# Designing a minibinder against an LprI domain protein

A phenylalanine on a β-strand, with polar and charged neighbours, marks this site on the target, a lysozyme inhibitor LprI N-terminal domain-containing protein. All structures and binding outcomes here come from computation, and none has been measured.

Target sequence: MKTIVLVLALAASPAAAQQSPAAQQLKVEDMCVKVAKHLLMTDTLHTGVVQSFPELKPPGARLTYSTREGVEKKDMVDTIECQFDQAKAPFGLKRFCLASSCYSAGEKNEENKRRFEEVRTLLEREGL

Starting minibinder, 65 residues: MTDAEVIELARAIIRRARESGDYEEEEKDYLFRLLHERAGDAASEEIRAEFKELTVELAAAFLRR

Folding the sequences together gives this model.
Amino acid sequence: MKTIVLVLALAASPAAAQQSPAAQQLKVEDMCVKVAKHLLMTDTLHTGVVQSFPELKPPGARLTYSTREGVEKKDMVDTIECQFDQAKAPFGLKRFCLASSCYSAGEKNEENKRRFEEVRTLLEREGL
Amino acid sequence: MTDAEVIELARAIIRRARESGDYEEEEKDYLFRLLHERAGDAASEEIRAEFKELTVELAAAFLRR
Repeated sequence: MKTIVLVLALAASPAAAQQSPAAQQLKVEDMCVKVAKHLLMTDTLHTGVVQSFPELKPPGARLTYSTREGVEKKDMVDTIECQFDQAKAPFGLKRFCLASSCYSAGEKNEENKRRFEEVRTLLEREGL
Repeated sequence: MTDAEVIELARAIIRRARESGDYEEEEKDYLFRLLHERAGDAASEEIRAEFKELTVELAAAFLRR
């Protein structure tokens, strides 16, 4: 009697096919944190002042941050500014600036343009 | 500085940025932080709302750029 081992293959579906309930609750400031984490290649980002402008055209956010532990919010002087096509998912990353360096599809610096497209693509693949 | 003096300073800086494009990054960063702190410390809802409105105007002047 031959034993049949049934292997269940879990098909990984693209996560970006439809907006998840969690993605629908995100705000532009949450997206700007994600942009910063992707650009800095870190899962640890501490935020100080977080300012949201969903009413602007394009909508955006500005925040101060630190990647170091133990920095008080008032002492966080590094900034990122983000702009999106719309104020909720799918947000459509339009532009961001970190430490006076700006990234967009229209950026003349090819490295910055490539980096922008990488971050935008990562967000799109997450359904954002 | 009083709340009124901060409001007038912010309006002057925003107006200059809108009309001439003249600003410094340190001035922008300082003003965003100042308006945030003053909104948090505001004695009344009217004053808090005015600081928040100015922060939106500041963002409109600088982030769109």

That phenylalanine is target Phe53, initially surrounded by binder Phe32 (helix 2), Thr55 and Ala59 (helix 3) and Leu63 (terminal loop). Nearby, binder Lys28 and Asp29 form salt bridges with target Glu81 and Arg62, respectively. Mutations always belong to the binder, and each design is built on and compared with the reference, the best design so far.

## Design 1: A59S/L63F

Here A59S/L63F is examined. Predicted binding is greatly diminished. In the reference, binder Ala59 and Leu63 both rest against target Phe53, but the variant cannot be placed reliably. A polar serine may suit the aromatic face poorly, though this pair cannot separate the mutations.

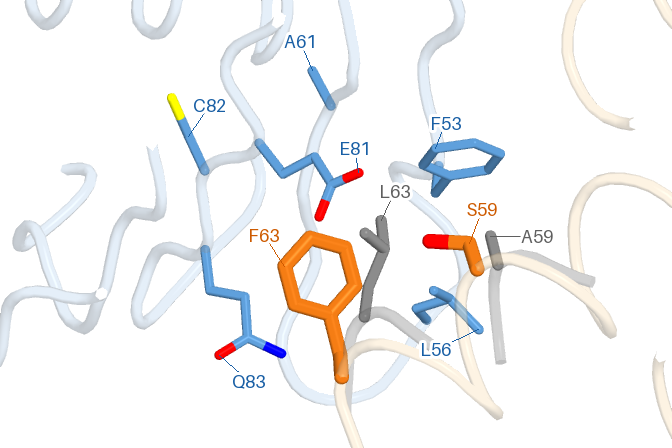
L63F and A59S near target Phe53, Glu81 and Gln83, with old side chains gray, new ones orange and target residues blue. Only one of the repeated predictions is pictured each time, with dashes for its possible hydrogen bonds; the text counts only contacts that most of the models share.

## Design 2: F32N/T55V/V56I

What F32N/T55V/V56I does, basically, is sharply reduce predicted binding. Binder Phe32 ordinarily covers target Gln51, Phe53 and Arg62, while binder Thr55 meets Phe53 and binder Val56 meets target Glu55. No dependable complex emerges. Trading a broad ring for a small amide is one plausible cause.

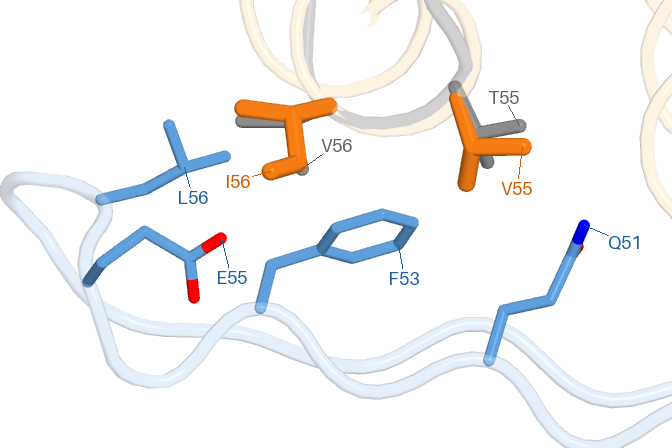
V56I and T55V, overlaid on the reference pose, near target Gln51, Phe53 and Glu55.

## Design 3: L63Y/R64V

The L63Y/R64V variant is predicted to bind about as tightly as the reference, and is not kept. Like leucine, binder Tyr63 touches target Phe53 and makes a backbone hydrogen bond to Gln83, though its other packing shifts from target Glu81 to Gln83. Binder Arg64 only grazes the target, so valine probably gives up little by making no lasting contact.

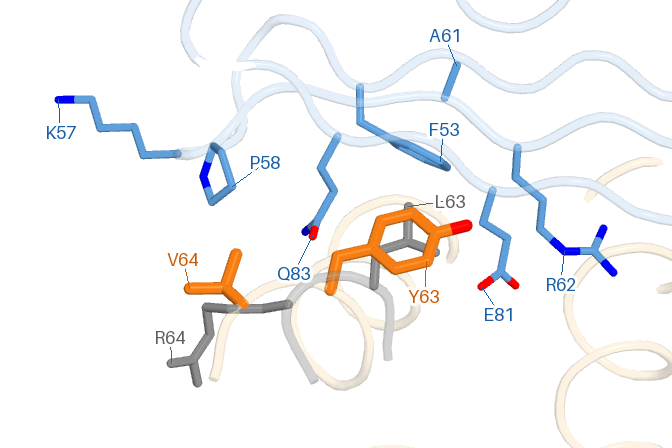
L63Y and R64V beside target Phe53, Lys57 and Gln83.

## Design 4: K28H/R64K/R65E

The model suggests that K28H/R64K/R65E leaves affinity lower than before. Binder His28 merely brushes target Glu81, where lysine forms a salt bridge, and the two loop mutations remove only faint contacts. Histidine is shorter and mostly uncharged, so the missing bridge is a reasonable suspect.

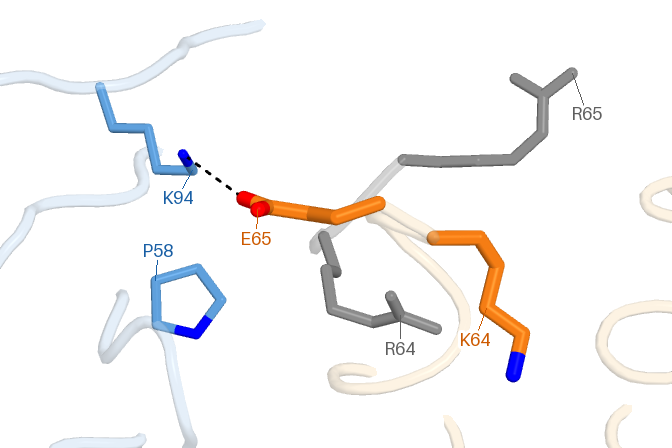
R65E and R64K near target Pro58 and Lys94, with the old binder overlaid on the new pose.

## Design 5: K52R/L63F

The expectation is that K52R/L63F strengthens binding, and this design becomes the reference. On helix 3, binder Lys52 has no stable partner, whereas Arg52 forms a salt bridge with target Glu55 and a hydrogen bond to the backbone of target Ser52. Binder Phe63 keeps leucine's contacts and spreads onto target Gly60, Ala61 and Gln83.

Either arginine's reach or the broader ring could supply the gain. Since L63F is acceptable here, suspicion in design 1 falls on A59S.

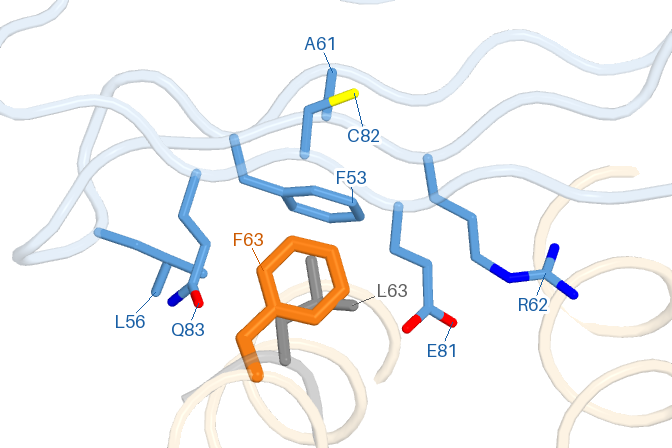
L63F among target Phe53, Ala61, Glu81 and Gln83.

## Design 6: K28M/H36T/A59I

With K28M/H36T/A59I, the modelled association seems to deteriorate badly. The original residues touch target Glu81, Val49 and Phe53, respectively, while the variant's position is uncertain. Methionine cannot form a salt bridge, threonine has less reach than histidine, and isoleucine may crowd Phe53. Any of these could contribute.

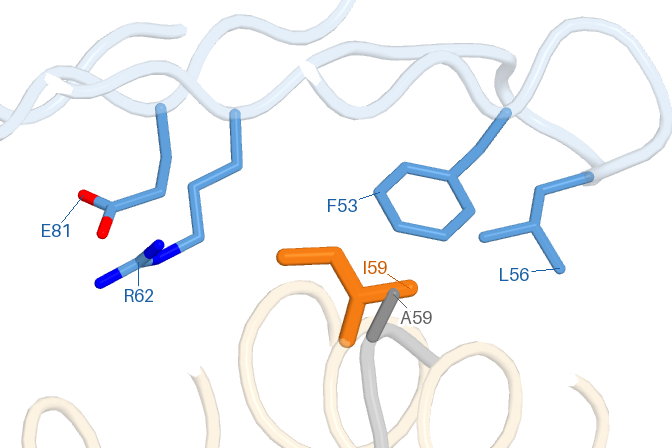
A59I beside target Phe53, Leu56, Arg62 and Glu81.

## Design 7: I13V/E37F

Here I13V/E37F is examined. Predicted binding is essentially unaffected, so the reference stays. Binder position 13, on helix 1, remains outside the interface. On helix 2, Phe37 gains packing against target Val49 and Lys74, while binder Arg65 loses a backbone hydrogen bond to target Arg95. Added contact need not improve a design.

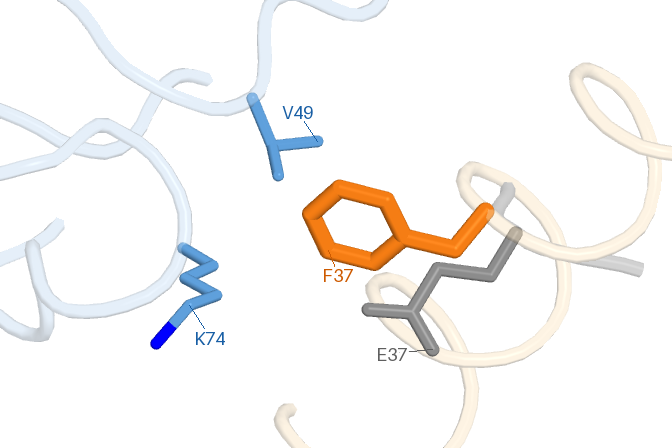
E37F beside target Val49 and Lys74.

## Design 8: R33V/R52Y

The computed effect of R33V/R52Y is to reduce binding. Binder Arg33, on helix 2, hydrogen-bonds to the backbone of target Met76, whereas valine only skims target Arg62. Binder Tyr52 hydrogen-bonds to target Glu55 but gives up the salt bridge and the Ser52 bond. Binder Arg65 again loses its bond to target Arg95. These polar losses may add up.

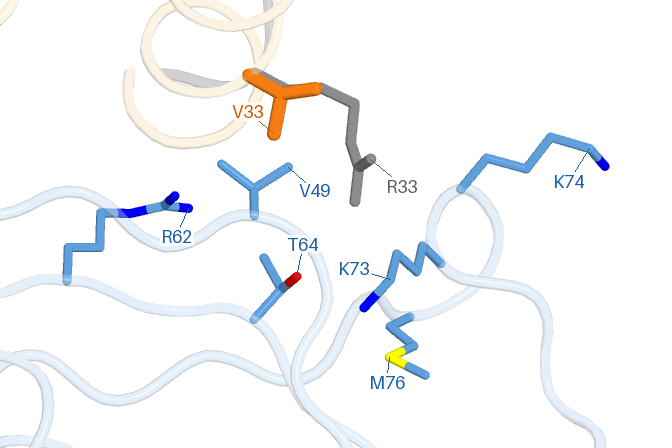
R33V near target Val49, Arg62 and Met76.

## Design 9: D29Q/R33M/R52N

The modelled D29Q/R33M/R52N complex holds about as tightly as the reference, which remains in place. Binder Gln29 exchanges the salt bridge for hydrogen bonds to target Arg62 and Glu81, plus packing against Thr79. Binder Met33 leaves target Met76 for Val49, Asn52 disengages, and binder Glu25 now lies near the like-charged Glu81.

Neither binder arginine appears indispensable, perhaps because the new contacts compensate.

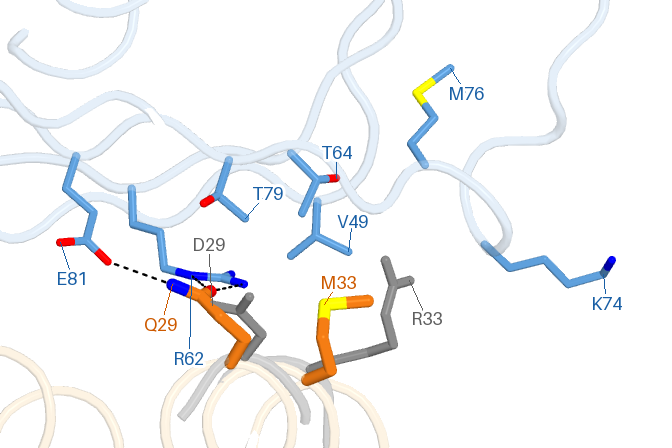
R33M and D29Q near target Val49, Arg62, Thr79 and Glu81.

## Design 10: A59S/F63R

The model suggests that A59S/F63R leaves affinity far lower than before. Two nonpolar binder residues that lie against target Phe53 become polar or charged, and no convincing arrangement is found. Burying such groups costs hydration, which could explain the drop.

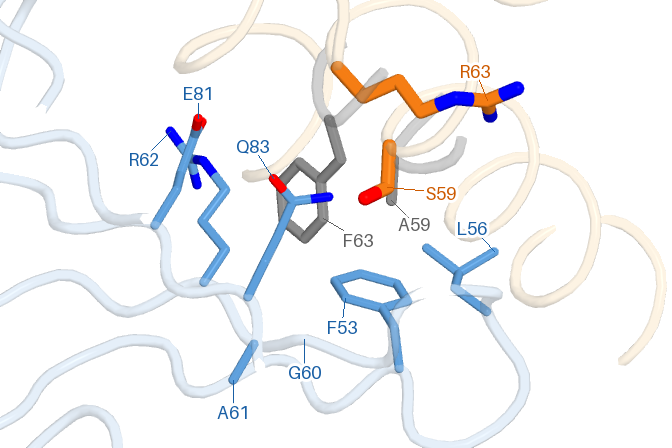
F63R and A59S, overlaid on the reference pose, near target Phe53, Ala61 and Glu81.

## Design 11: F32Y/A59V/F63Y

The prediction is that F32Y/A59V/F63Y weakens binding severely. Each mutation enlarges a binder residue resting on or beside target Phe53, and the new contacts cannot be assigned. Because Tyr63 is tolerated in design 3, crowding at binder position 32 or 59 seems the likelier cause.

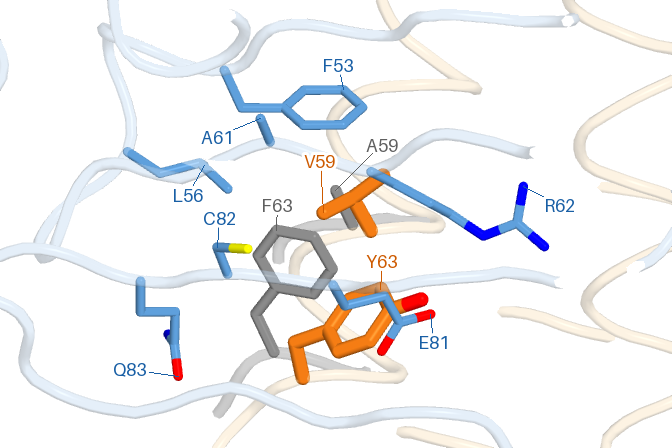
F63Y and A59V, overlaid on the reference pose, near target Phe53, Leu56 and Gln83.

## Design 12: F32Y/T55F

With F32Y/T55F, the computed association seems to worsen greatly. Yet binder Tyr32 keeps its contacts with target Gln51 and Arg62 and adds Phe53, while binder Phe55 keeps Phe53 and adds Gln51. Binder Val56 does lose its hold on Phe53, hinting that the extra bulk displaces it, but the contacts do not explain so large a fall.

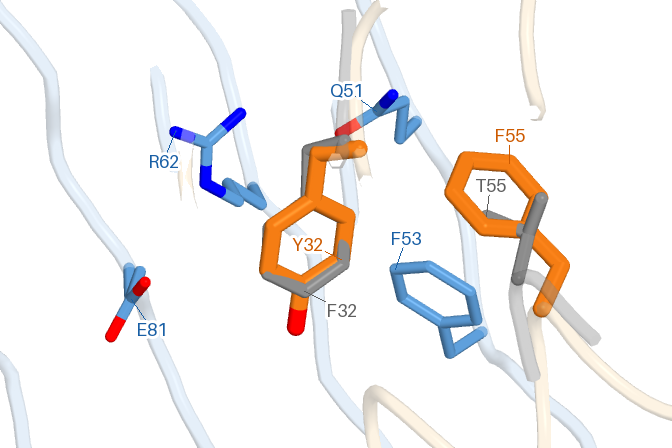
F32Y and T55F around target Gln51, Phe53 and Arg62.

## Design 13: R33W/A59P

Here R33W/A59P is examined. Binding is predicted to be much diminished. The replaced residues contact target Met76 and Phe53, respectively, and the variant has no trustworthy placement. Proline lacks the amide hydrogen used in helical bonding and may distort helix 3, although bulky tryptophan could also interfere.

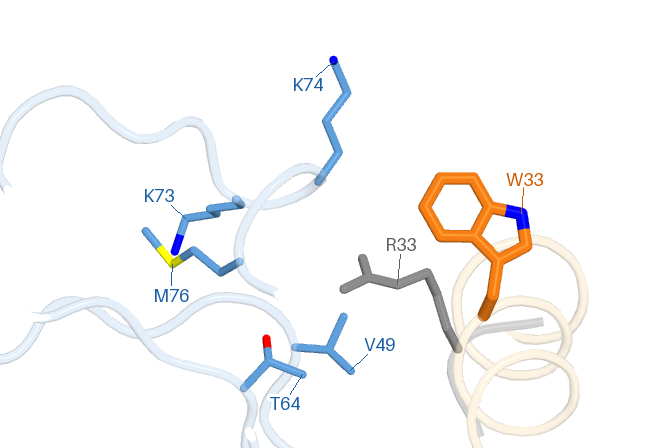
R33W, overlaid on the reference pose, near target Val49, Lys74 and Met76.

## Design 14: F63V/R65E

What F63V/R65E does is cut predicted binding steeply, leaving the bound geometry unresolved. Valine is probably too small to span target Phe53 and its neighbours as binder Phe63 does. Glutamate also reverses the charge where the binder's tail meets target Arg95, and its share of the loss is unknown.

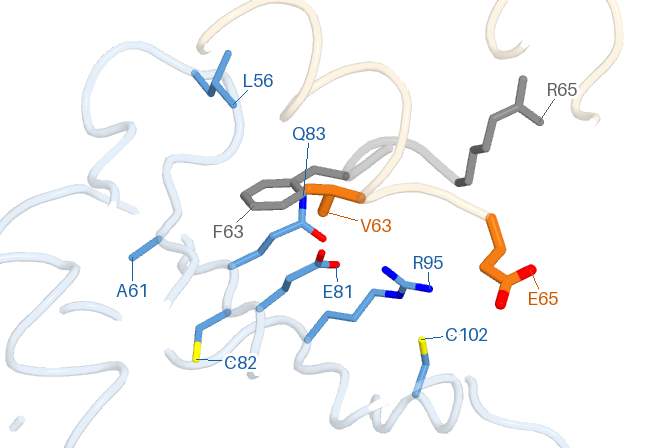
F63V and R65E, overlaid on the reference pose, near target Ala61, Gln83 and Arg95.

## Design 15: R33D/A60D/F62V

The R33D/A60D/F62V variant is predicted to bind far more tightly than the reference, and replaces it. Binder Asp33 trades the bond to target Met76 for a salt bridge with Arg62. On helix 3, Asp60 packs against target Leu56, which alanine scarcely reaches, while binder position 62 stays out of contact.

The interface also adjusts. Binder Thr55 gains packing against target Gln51, and binder Phe63 leaves target Gly60 and Ala61. The backbone bond to target Gln83 passes from Phe63 to binder Arg64, which nears the like-charged target Arg95. Better charge pairing at target Arg62 is an appealing explanation, but no design isolates R33D.

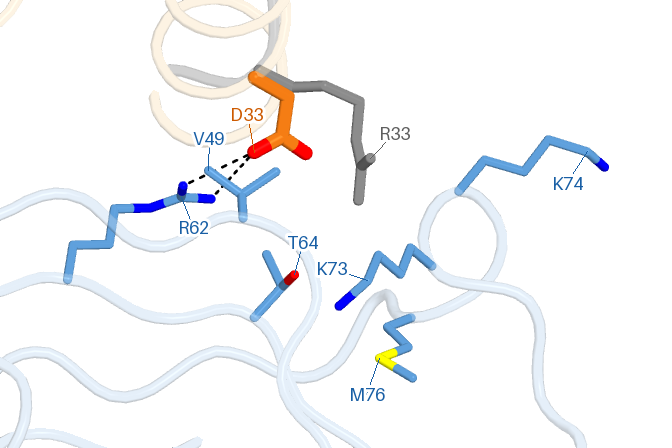
R33D near target Val49, Arg62, Lys74 and Met76.

## Design 16: F32I/T55F

The model suggests that F32I/T55F leaves affinity far lower than before. Both original residues lean on target Gln51, with binder Phe32 also meeting Arg62 and binder Thr55 meeting Phe53. The variant settles into no credible complex. Losing one ring while adding another across the interface may spoil the fit.

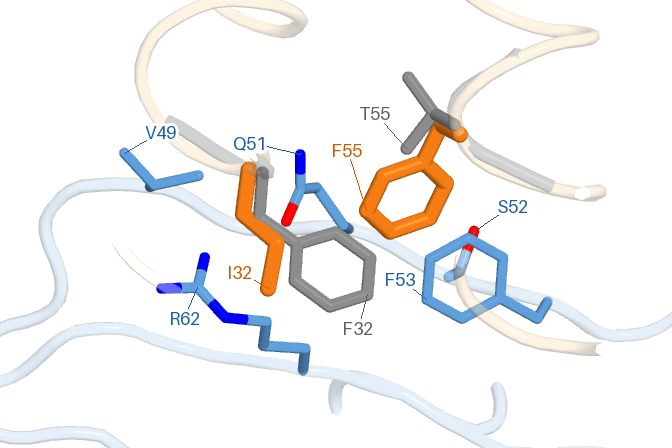
T55F and F32I, overlaid on the reference pose, near target Gln51, Phe53 and Arg62.

## The resulting binder: R33D/K52R/A60D/F62V/L63F

Design 15 is the best overall, carrying its own mutations and those of design 5. Its interface is modelled with confidence, and its predicted binding far exceeds that of the start.

Final sequence: MTDAEVIELARAIIRRARESGDYEEEEKDYLFDLLHERAGDAASEEIRAEFRELTVELADAVFRR

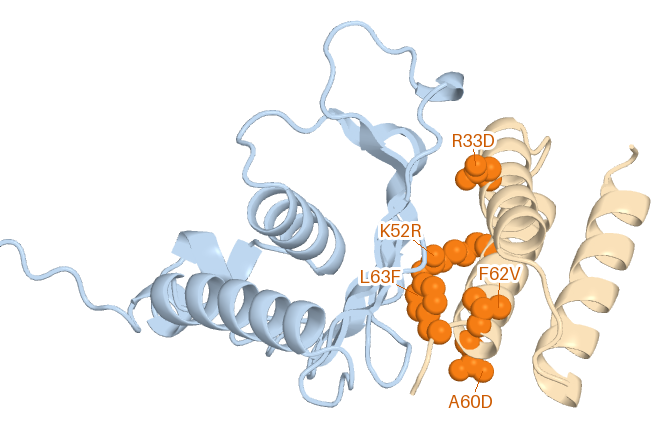
The whole final complex, with the target pale blue, the binder pale orange and side chains changed from the start as orange spheres.

## What this target wants

The predictions favor a close fit around target Phe53 and Gln51: phenylalanine at binder position 32, compact Thr55 and Val56, tiny Ala59, and a large hydrophobic or aromatic residue at 63. Around this core they favor complementary charges, with binder Lys28 facing target Glu81, Asp29 and Asp33 facing target Arg62, and Arg52 facing target Glu55. Positions 29, 33 and 52 allow some substitution.

They argue against replacing binder Phe32, Thr55 or Ala59, removing the charge at 28, or putting a small or charged residue at 63. Each of those changes comes with other mutations, so these cautions are inferences from combinations.